# Fitting an antibody Fv to glutathione peroxidase

A tryptophan, set in a loop near a cysteine and a phenylalanine, was the landmark of this site on glutathione peroxidase. Its broad ring offered a natural resting place for an antibody's nonpolar side chains.

Target sequence: MVAFYDLSAKKPNGEQVAFEDLKGKVVLVVNTGVQCIFTPQLADLQQLHEKYHEKGLVILGFPSGQFPKEAAADDAAIGAFCQKNYGVTFDVLAKSDVNGQNTNEVFRFLKKEKPGLFGLQNIKWNFTKFLVNKDGKVVERFAPNVKPSKISGQIEKLLAS

Starting Fv: VH: QVQLVQSGAEVKKPGSSVKVSCKASGYTFADNIINWVRQAPGQGLEWMGRVLPEFDIKDYAEKFKKRVTITADKSTSTAYMELSSLRSEDTAVYYCARARGMYNTIDYWGQGTLVTVSS VL: EIVLTQSPDFQSVTPKEKVTITCSANSAVLFMYWYQQKPDQSPKLWVHGDSSLASGVPSRFSGSGSGTDFTLTINSLEAEDAATYYCHHINNYSTTFGGGTKVEIK

Structure prediction before any mutation:
């Protein structure tokens, strides 16, 4: 019923990213974190952004205060951390929930389209990734240990189609 | 109740290696990071490295990178730290310490293992 | 690599007086954690990165600070607070402890 392009997400400054504007783009959606063992993947994501953005790749970082909630930083601190420490220039969105009753509409859609292991939808780990083709179809969900550089071949294939 | 039980004290000669074990119970071992931290007599805490057992992802402090190997055995819920080419300044209490999930916040410590390096 | 510098290395303080311990990072960190260690014991988590107290920690303790400068305060020192206190950061690969601050009862 809900299509990928009907969705939106909020930037830290309150602006909406309307997914209607992503038509024809390949989109990599990542649940991001700033205090976990996988946080160095922000540099790898930035390298994908630099290589493929002008060719039609959009990377969206979705930080959450759910991992862990007692160490959550505010949106400004998250953005500054990503830029200063990893040179991030792709969009890092406002904090939102990726699990539970208040899951943001984007992750609600993605998790339903590509459930995890044993059909479980919940996001267990930061840096879980979803790849969306130019038609808004979710083509794959990646575990956090899959480095962004390992996804580049699939990104190129989707960009060429 | 979370418990981390370490192997007993060891006396080693310079140039040898030591392997300290850390048996975990009371939580899901695979999903939580184990850190190794040492403390020389009268000195502060020094982080050595860590492992996330689920993915076998390891990070080492630069100082120890060439001499330390950290492993985890999910089937026995046991982490190991091996330090090679021992020197007298490696005399210390070695702790394993759990961090919750994939985060680095250490919340439980083992009892410590004294390693004495002397000729 | 982030280097944490604690000050002072050592304090001898009259009971009921205030103790202030500082931890300075050579570059900004998001969260600072504090650990208490008594002689012949393992360290214990004392103050979380959001400045909340770990379970069982008396309310006379508080953590504060942001960026590069962080403080642990004991509002009114009790005998049981004599210990060494360590700051600890948990950013990315740069996981280190401060050098410690030993607090004694005068």
């Amino acid at each position: 019923m809900v299509a990928f392009y009907d969705l939106s997400a909020k930037k830290p400054n309150g602006e909406q990213v309307a997914f209607e504007d992503l038509k024809g783009k390949v989109v990599l959606v990542v649940n991001t974190g700033v205090q976990c063992i996988f946080t160095p993947q922000l540099a790898d994501l930035q390298q994908l952004h630099e290589k493929y953005h002008e060719k039609g790749l959009v990377i969206l970082g979705f930080p959450s205060g759910q991992f862990p909630k007692e160490a959550a930083a505010d949106d400004a601190a998250i953005g500054a951390f990503c830029q200063k420490n990893y040179g991030v220039t792709f969009d890092v969105l406002a904090k939102s929930d990726v699990n539970g009753q208040n899951t943001n509409e984007v992750f609600r859609f993605l998790k339903k389209e590509k459930p995890g292991l044993f059909g479980l939808q919940n996001i267990k780990w930061n840096f879980t990734k979803f790849l969306v083709n130019k038609d808004g179809k979710v083509v794959e969900r990646f575990a956090p240990n899959v480095k962004p550089s390992k996804i580049s071949g699939q990104i190129e294939k989707l960009l060429a189609s | 109740q979370v418990q981390l039980v370490q192997s007993g004290a060891e006396v080693k000669k310079p140039g040898s290696s030591v392997k300290v074990s850390c048996k975990a119970s009371g939580y899901t071992f695979a999903d939580n990071i184990i850190n190794w931290v040492r403390q020389a007599p009268g000195q502060g805490l020094e982080w050595m490295g860590r492992v996330l057992p689920e993915f076998d992802i390891k990070d080492y402090a630069e100082k120890f990178k060439k001499r330390v190997t950290i492993t985890a055995d999910k089937s026995t819920s046991t982490a190991y730290m091996e330090l090679s080419s021992l020197r007298s300044e490696d005399t210390a209490v070695y702790y394993c310490a759990r961090a919750r999930g994939m985060y680095n916040t250490i919340d439980y410590w083992g009892q410590g293992t004294l390693v004495t390096v002397s000729s | 690599e982030i280097v944490l510098t604690q000050s002072p290395d050592f304090q001898s303080v009259t009971p009921k007086e205030k103790v202030t311990i500082t931890c300075s990072a050579n570059s900004a960190v998001l969260f600072m954690y504090w650990y208490q260690q008594k002689p012949d014991q393992s360290p214990k988590l004392w103050v979380h990165g959001d400045s909340s107290l770990a379970s069982g920690v008396p309310s006379r303790f508080s953590g504060s600070g942001s960026g590069t400068d962080f403080t642990l305060t004991i509002n009114s020192l009790e005998a049981e607070d004599a210990a060494t206190y360590y700051c600890h950061h948990i950013n990315n690969y740069s996981t280190t402890f401060g050098g410690g601050t030993k607090v004694e009862i005068k």

The structures and binding outcomes here were all predicted by a model, and none was measured. Numbering runs sequentially along each chain. Antibody residues are marked heavy or light, and unmarked residues belong to the target.

At the start, heavy CDR-H2 and CDR-H3 covered I37, F38 and W125, while the light chain reached Q35, P40, F81 and Y86. Each candidate was compared with the working design, the best one so far.

## Heavy F55Y + light H48K

With heavy F55Y + light H48K, predicted affinity fell sharply. Heavy F55, in CDR-H2, had rested against F38, W125, P144 and N145, whereas light H48 was a framework residue without lasting contacts. An added hydroxyl may have suited that largely nonpolar patch poorly, but the model could not place the candidate reliably.

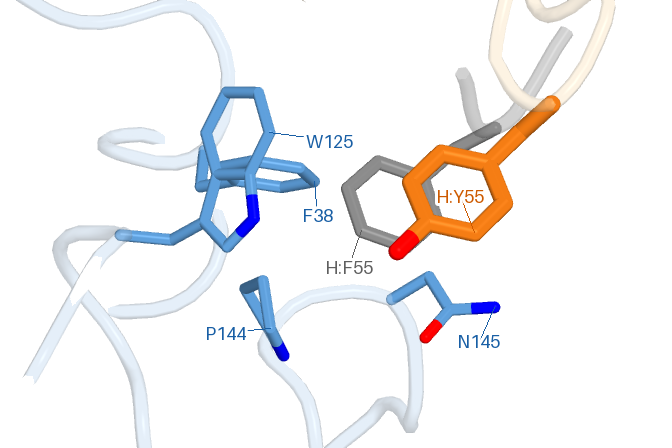
Heavy F55Y overlaid on the earlier pose by F38, W125, P144 and N145, with the old side chain gray, the new orange and the target blue. Each close-up shows one of several predicted models, with close polar atoms joined by dashes; the description keeps to bonds found in a majority of the models.

## Heavy D31E + heavy F55Y + light I90V

Heavy D31E + heavy F55Y + light I90V was strongly disfavored by the calculation, and its binding position was uncertain. Besides repeating the tyrosine, it lengthened heavy D31, the CDR-H1 salt-bridge partner of K124, and shortened light I90, which had touched Q35 from CDR-L3. Even conservative mutations can upset a close fit.

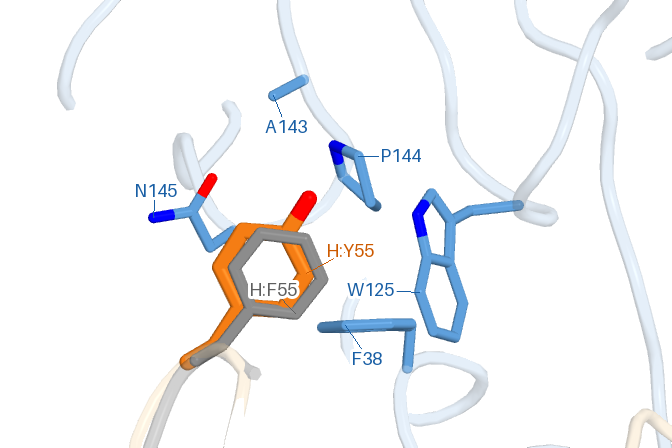
Heavy F55Y overlaid on the earlier pose, near F38, W125 and P144.

## Heavy R100Q + light N92S

Heavy R100Q + light N92S made the modelled interaction stronger and became the working design. Heavy position 100, in CDR-H3, made no persistent contact before or after losing its charge. In CDR-L3, serine gave up the hydrogen bond from light N92 to Y86, while light L30 gained contact with Q35. These contacts did not readily explain the gain.

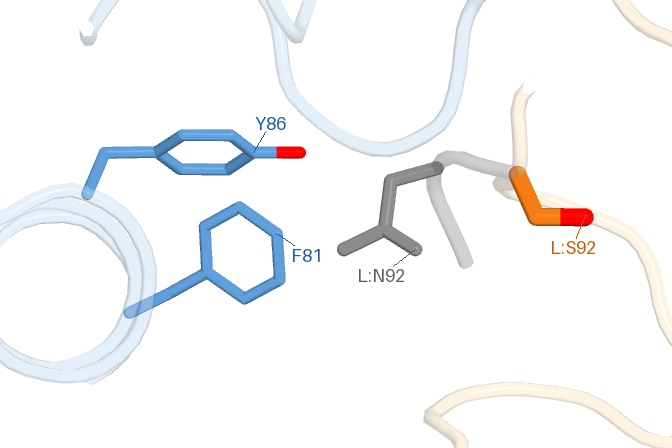
Light N92S with F81 and Y86.

## Heavy D31T + heavy I33V + heavy G101R

For heavy D31T + heavy I33V + heavy G101R, predicted affinity dropped steeply, and no dependable pose emerged. Threonine removed the charge that had paired with K124, and valine trimmed a CDR-H1 side chain lying on I37. Arginine added bulk and charge in CDR-H3, where glycine had made no regular contact. Any of these could have contributed.

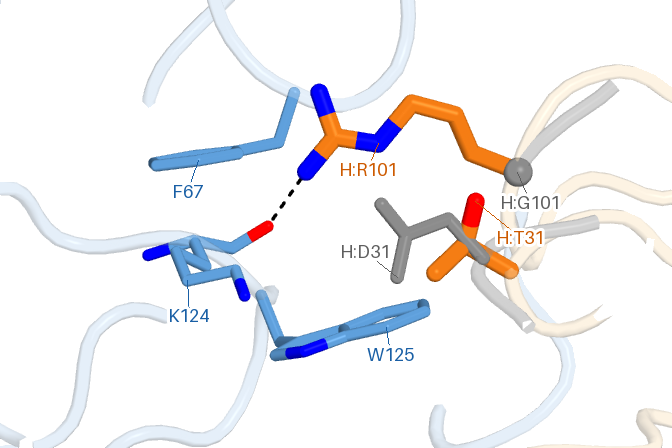
Heavy D31T and heavy G101R with F67, K124 and W125.

## Heavy M102D + light Y93N

The modelled interaction got weaker with heavy M102D + light Y93N. Heavy M102 had nestled among C36, F38, F67, W125 and N126, its backbone hydrogen-bonded to that of I37. Aspartate kept most of this and added hydrogen bonds to N126, but lost F67. In CDR-L3, asparagine only grazed P40, where tyrosine had packed, and several contacts with K69 also disappeared. The new bonds perhaps failed to repay the lost packing and the cost of putting a charge among aromatic rings.

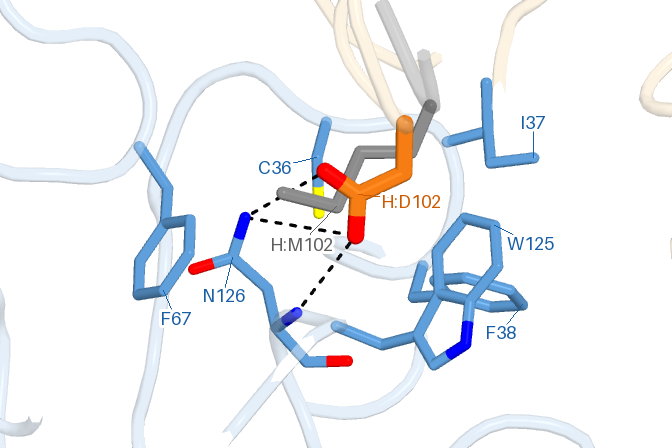
Heavy M102D among C36, I37, F38, F67, W125 and N126.

## Heavy M102D + heavy Y103T + light L30Y

Heavy M102D + heavy Y103T + light L30Y was computed to be highly unfavorable, with no trustworthy pose. Alongside the aspartate, it removed heavy Y103, which had lain against C36, P68 and K69 and hydrogen-bonded to N126. It also enlarged light L30, a CDR-L1 contact for Q35 and F81. Stripping nonpolar surface from adjacent CDR-H3 positions was a plausible cause.

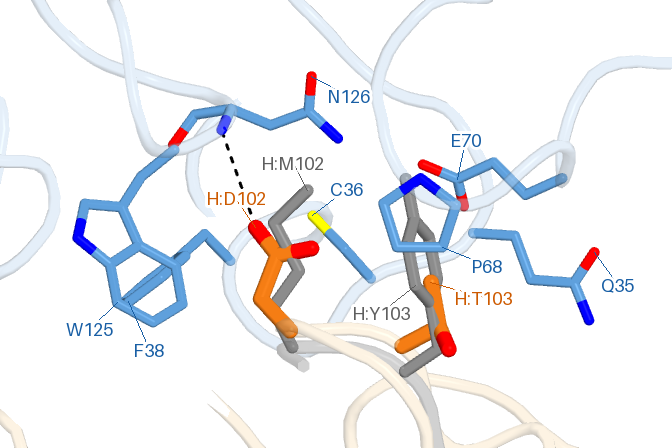
Heavy M102D and heavy Y103T near C36, F38, P68, W125 and N126.

## Heavy R50E + light Y33S

Heavy R50E + light Y33S greatly weakened the modelled interaction. Glutamate reversed the charge of a CDR-H2 residue lying against I37, and serine replaced the CDR-L1 tyrosine that had hydrogen-bonded to K69. An acid may have been a poor neighbor for isoleucine, although the pose was too uncertain to tell.

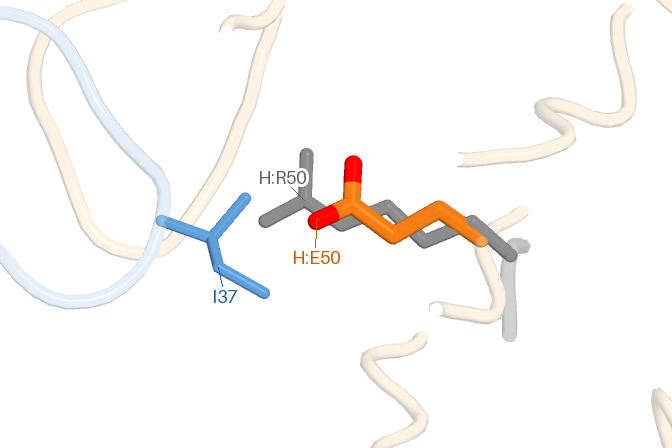
Heavy R50E beside I37.

## Heavy F55Q + heavy I57M + heavy M102F

The calculation heavily disfavored heavy F55Q + heavy I57M + heavy M102F and found no convincing placement. All the original side chains had touched F38. Glutamine replaced a ring with a polar amide, methionine replaced a branched CDR-H2 residue, and phenylalanine put a rigid ring where a flexible chain had fitted. Together they probably spoiled the packing there.

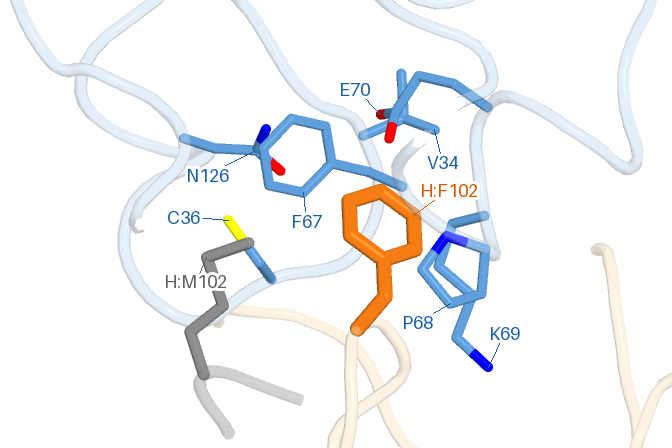
Heavy M102F overlaid on the earlier pose, near C36, F67, P68 and N126.

## Heavy F55L + light Y33W + light N91D

Predicted affinity fell far with heavy F55L + light Y33W + light N91D, leaving the binding mode unresolved. Leucine stayed nonpolar but lacked the flat face that had met F38 and W125. Tryptophan enlarged the partner of K69, and aspartate charged a CDR-L3 position that had only brushed Q35. Their effects could not be separated.

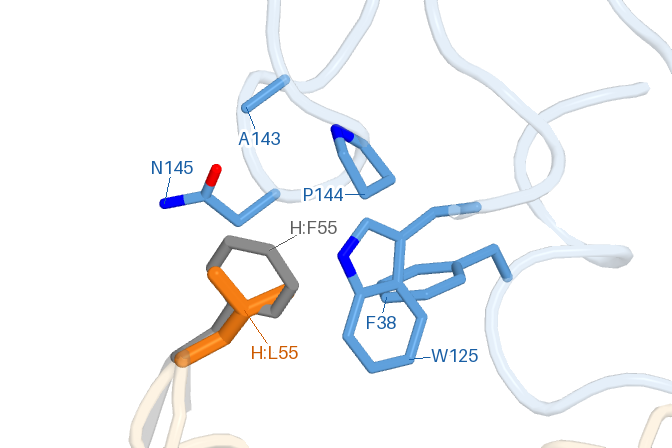
Heavy F55L overlaid on the earlier pose, near F38, W125 and P144.

## Heavy F55Y + light F31H

With heavy F55Y + light F31H, the modelled interaction got much weaker and the pose became unreliable. Histidine put a smaller, more polar ring in CDR-L1, where light F31 had touched Q35, K69 and A72. Heavy F55Y had now accompanied large losses with different partners, suggesting, without proving, that its hydroxyl was unwelcome.

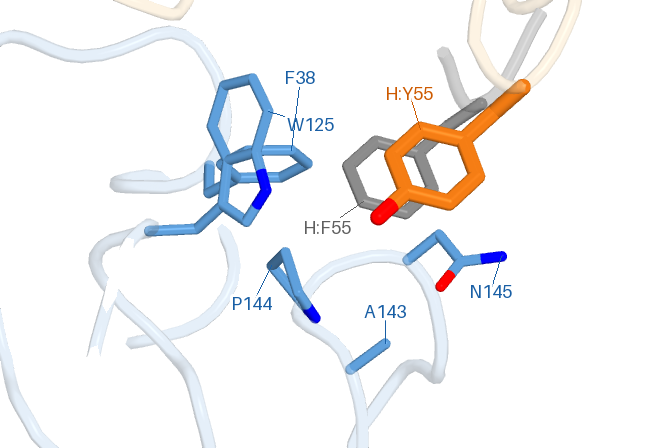
Heavy F55Y overlaid on the earlier pose, near F38, W125, P144 and N145.

## Heavy I57L + heavy G101S + light L30E

Heavy I57L + heavy G101S + light L30E was computed to be very unfavorable. Leucine still met F38, and serine just reached W125. Glutamate kept F81 but lost Q35, the pose shifted, and light F31 and light Y33 both let go of K69. A charge beside the F81 ring, or reduced backbone freedom in CDR-H3, might have driven the shift.

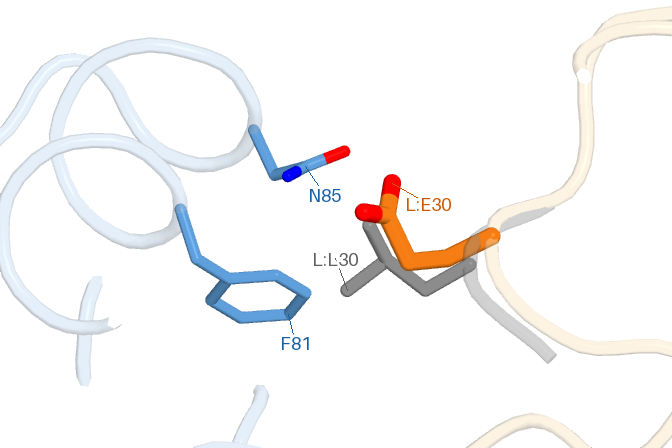
Light L30E near F81 and N85, with the old binder overlaid on the new pose.

## Light Y33W + light Y93R

Light Y33W + light Y93R lowered predicted affinity drastically, and the model settled on no clear pose. Tryptophan removed the hydroxyl available to K69, while arginine replaced the ring on P40. Proline packs well against aromatic faces, so that loss may have mattered.

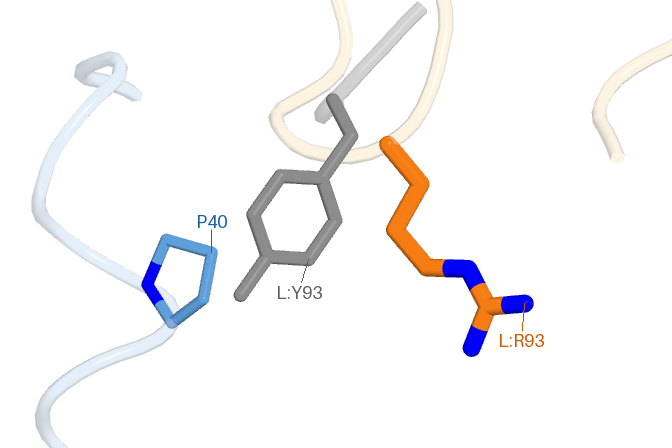
Light Y93R overlaid on the earlier pose, beside P40.

## Heavy R50H + light Y33D + light N91L

With heavy R50H + light Y33D + light N91L, predicted affinity rose, and this candidate became the working design. Histidine kept the contact with I37. Aspartate made no stable contact, so the tyrosine's hydrogen bond to K69 was dispensable in this combination.

Where asparagine had only skimmed Q35, light L91 packed against F81 and hydrogen-bonded through its backbone to Y86. The backbones of light L30 and light F31 gained bonds to Q35, and heavy I57 reached N145, though heavy D31 left W125. Better seating of the light chain was a likely explanation, but no mutation was tested alone.

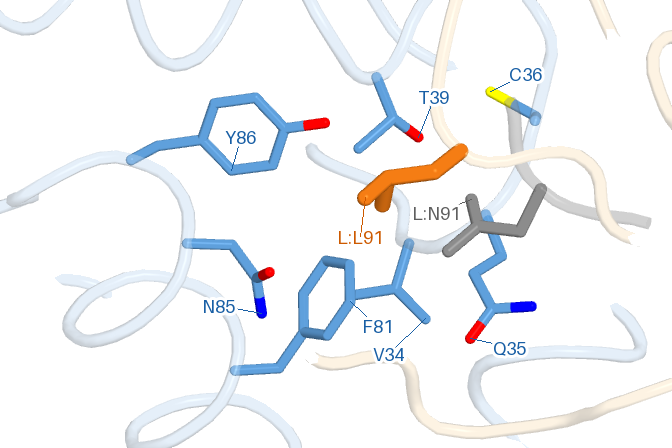
Light N91L near Q35, F81, N85 and Y86.

## Light S27E + light L30W

Light S27E + light L30W was disfavored by the calculation. In CDR-L1, glutamate lost the serine's marginal contact with N85. Tryptophan kept V34 and F81 and spread onto A73, A77 and I78, but light positions 30 and 31 both lost their backbone bonds to Q35. Heavy Y103 also left P68. The larger ring may have gained surface at the expense of loop alignment.

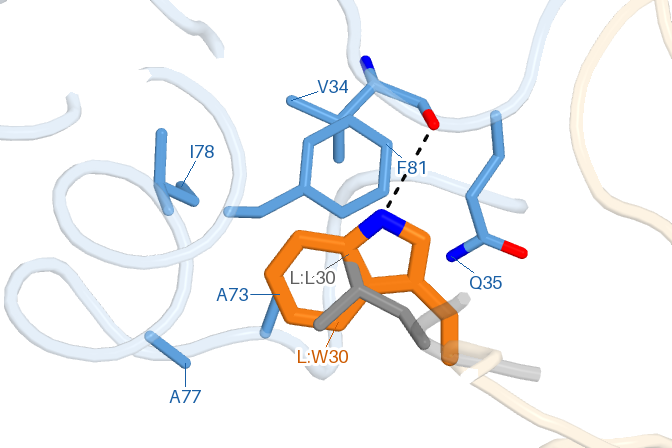
Light L30W among V34, Q35, A73, A77, I78 and F81.

## Heavy E54T + heavy Y103W

Heavy E54T + heavy Y103W left predicted affinity essentially unchanged and was not carried forward. In CDR-H2, threonine touched W125 as glutamate had. Tryptophan retained C36, P68 and K69 and added F67. Both positions appeared tolerant, unless opposing effects cancelled.

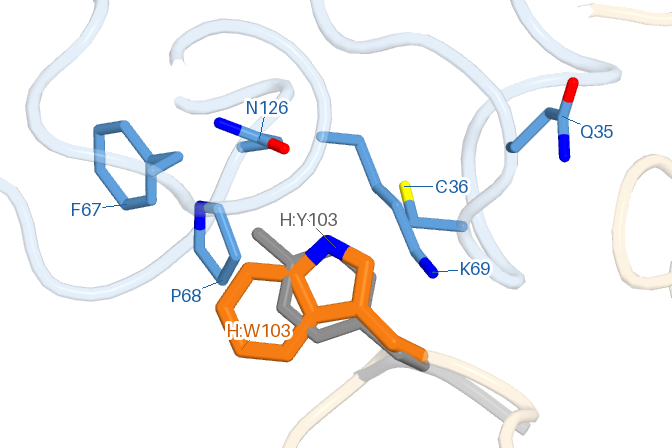
Heavy Y103W with C36, F67, P68 and K69.

## Light L30R + light F31Y

Light L30R + light F31Y weakened the modelled interaction. Arginine held F81 but lost V34, and tyrosine touched Q35 but gave up K69 and A72. Both backbone bonds to Q35 vanished, again suggesting that CDR-L1 depended on an exact fit.

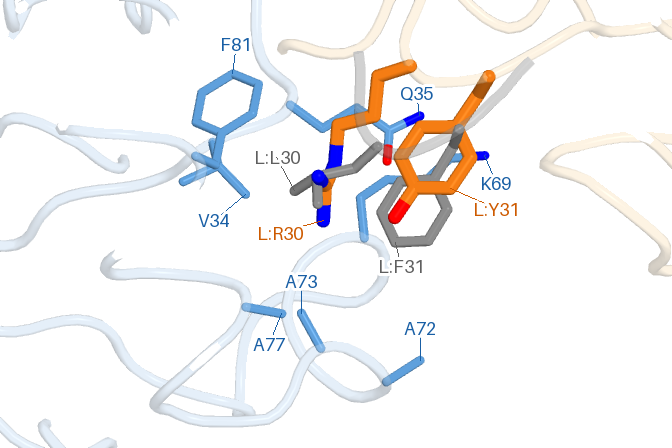
Light L30R and light F31Y near V34, Q35, K69, A72 and F81.

## What the site asked of a binder

The best design carried heavy R50H + heavy R100Q + light Y33D + light N91L + light N92S. Its modelled interaction was much stronger than that of the starting Fv, and its interface was confidently predicted.

Final Fv: VH: QVQLVQSGAEVKKPGSSVKVSCKASGYTFADNIINWVRQAPGQGLEWMGHVLPEFDIKDYAEKFKKRVTITADKSTSTAYMELSSLRSEDTAVYYCARAQGMYNTIDYWGQGTLVTVSS VL: EIVLTQSPDFQSVTPKEKVTITCSANSAVLFMDWYQQKPDQSPKLWVHGDSSLASGVPSRFSGSGSGTDFTLTINSLEAEDAATYYCHHILSYSTTFGGGTKVEIK

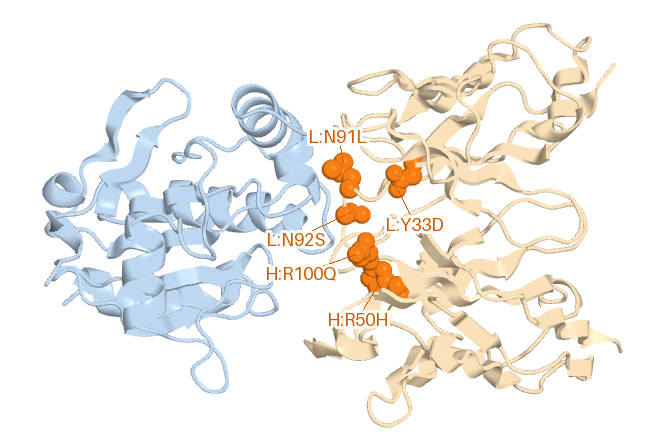
The final complex, with the target pale blue, the binder pale orange and side chains that differ from the start as orange spheres.

The predictions favored nonpolar cover over I37, F38 and W125, provided by heavy I33, L52, F55, I57 and M102. Phenylalanine at heavy 55 and flexible methionine at heavy 102 were never replaced without a predicted loss, although always alongside other mutations. Heavy 103 suited a large aromatic ring, and heavy D31 supplied an acid for K124.

On the light chain, the calculation favored leucines at 30 and 91 against F81, phenylalanine at 31 and tyrosine at 93 over P40, with backbone hydrogen bonds to Q35 and Y86. It disfavored candidates that put charge at heavy 102, or charge or extra bulk at light 30. Added contacts brought no predicted gain when they came with the loss of established packing or backbone bonds.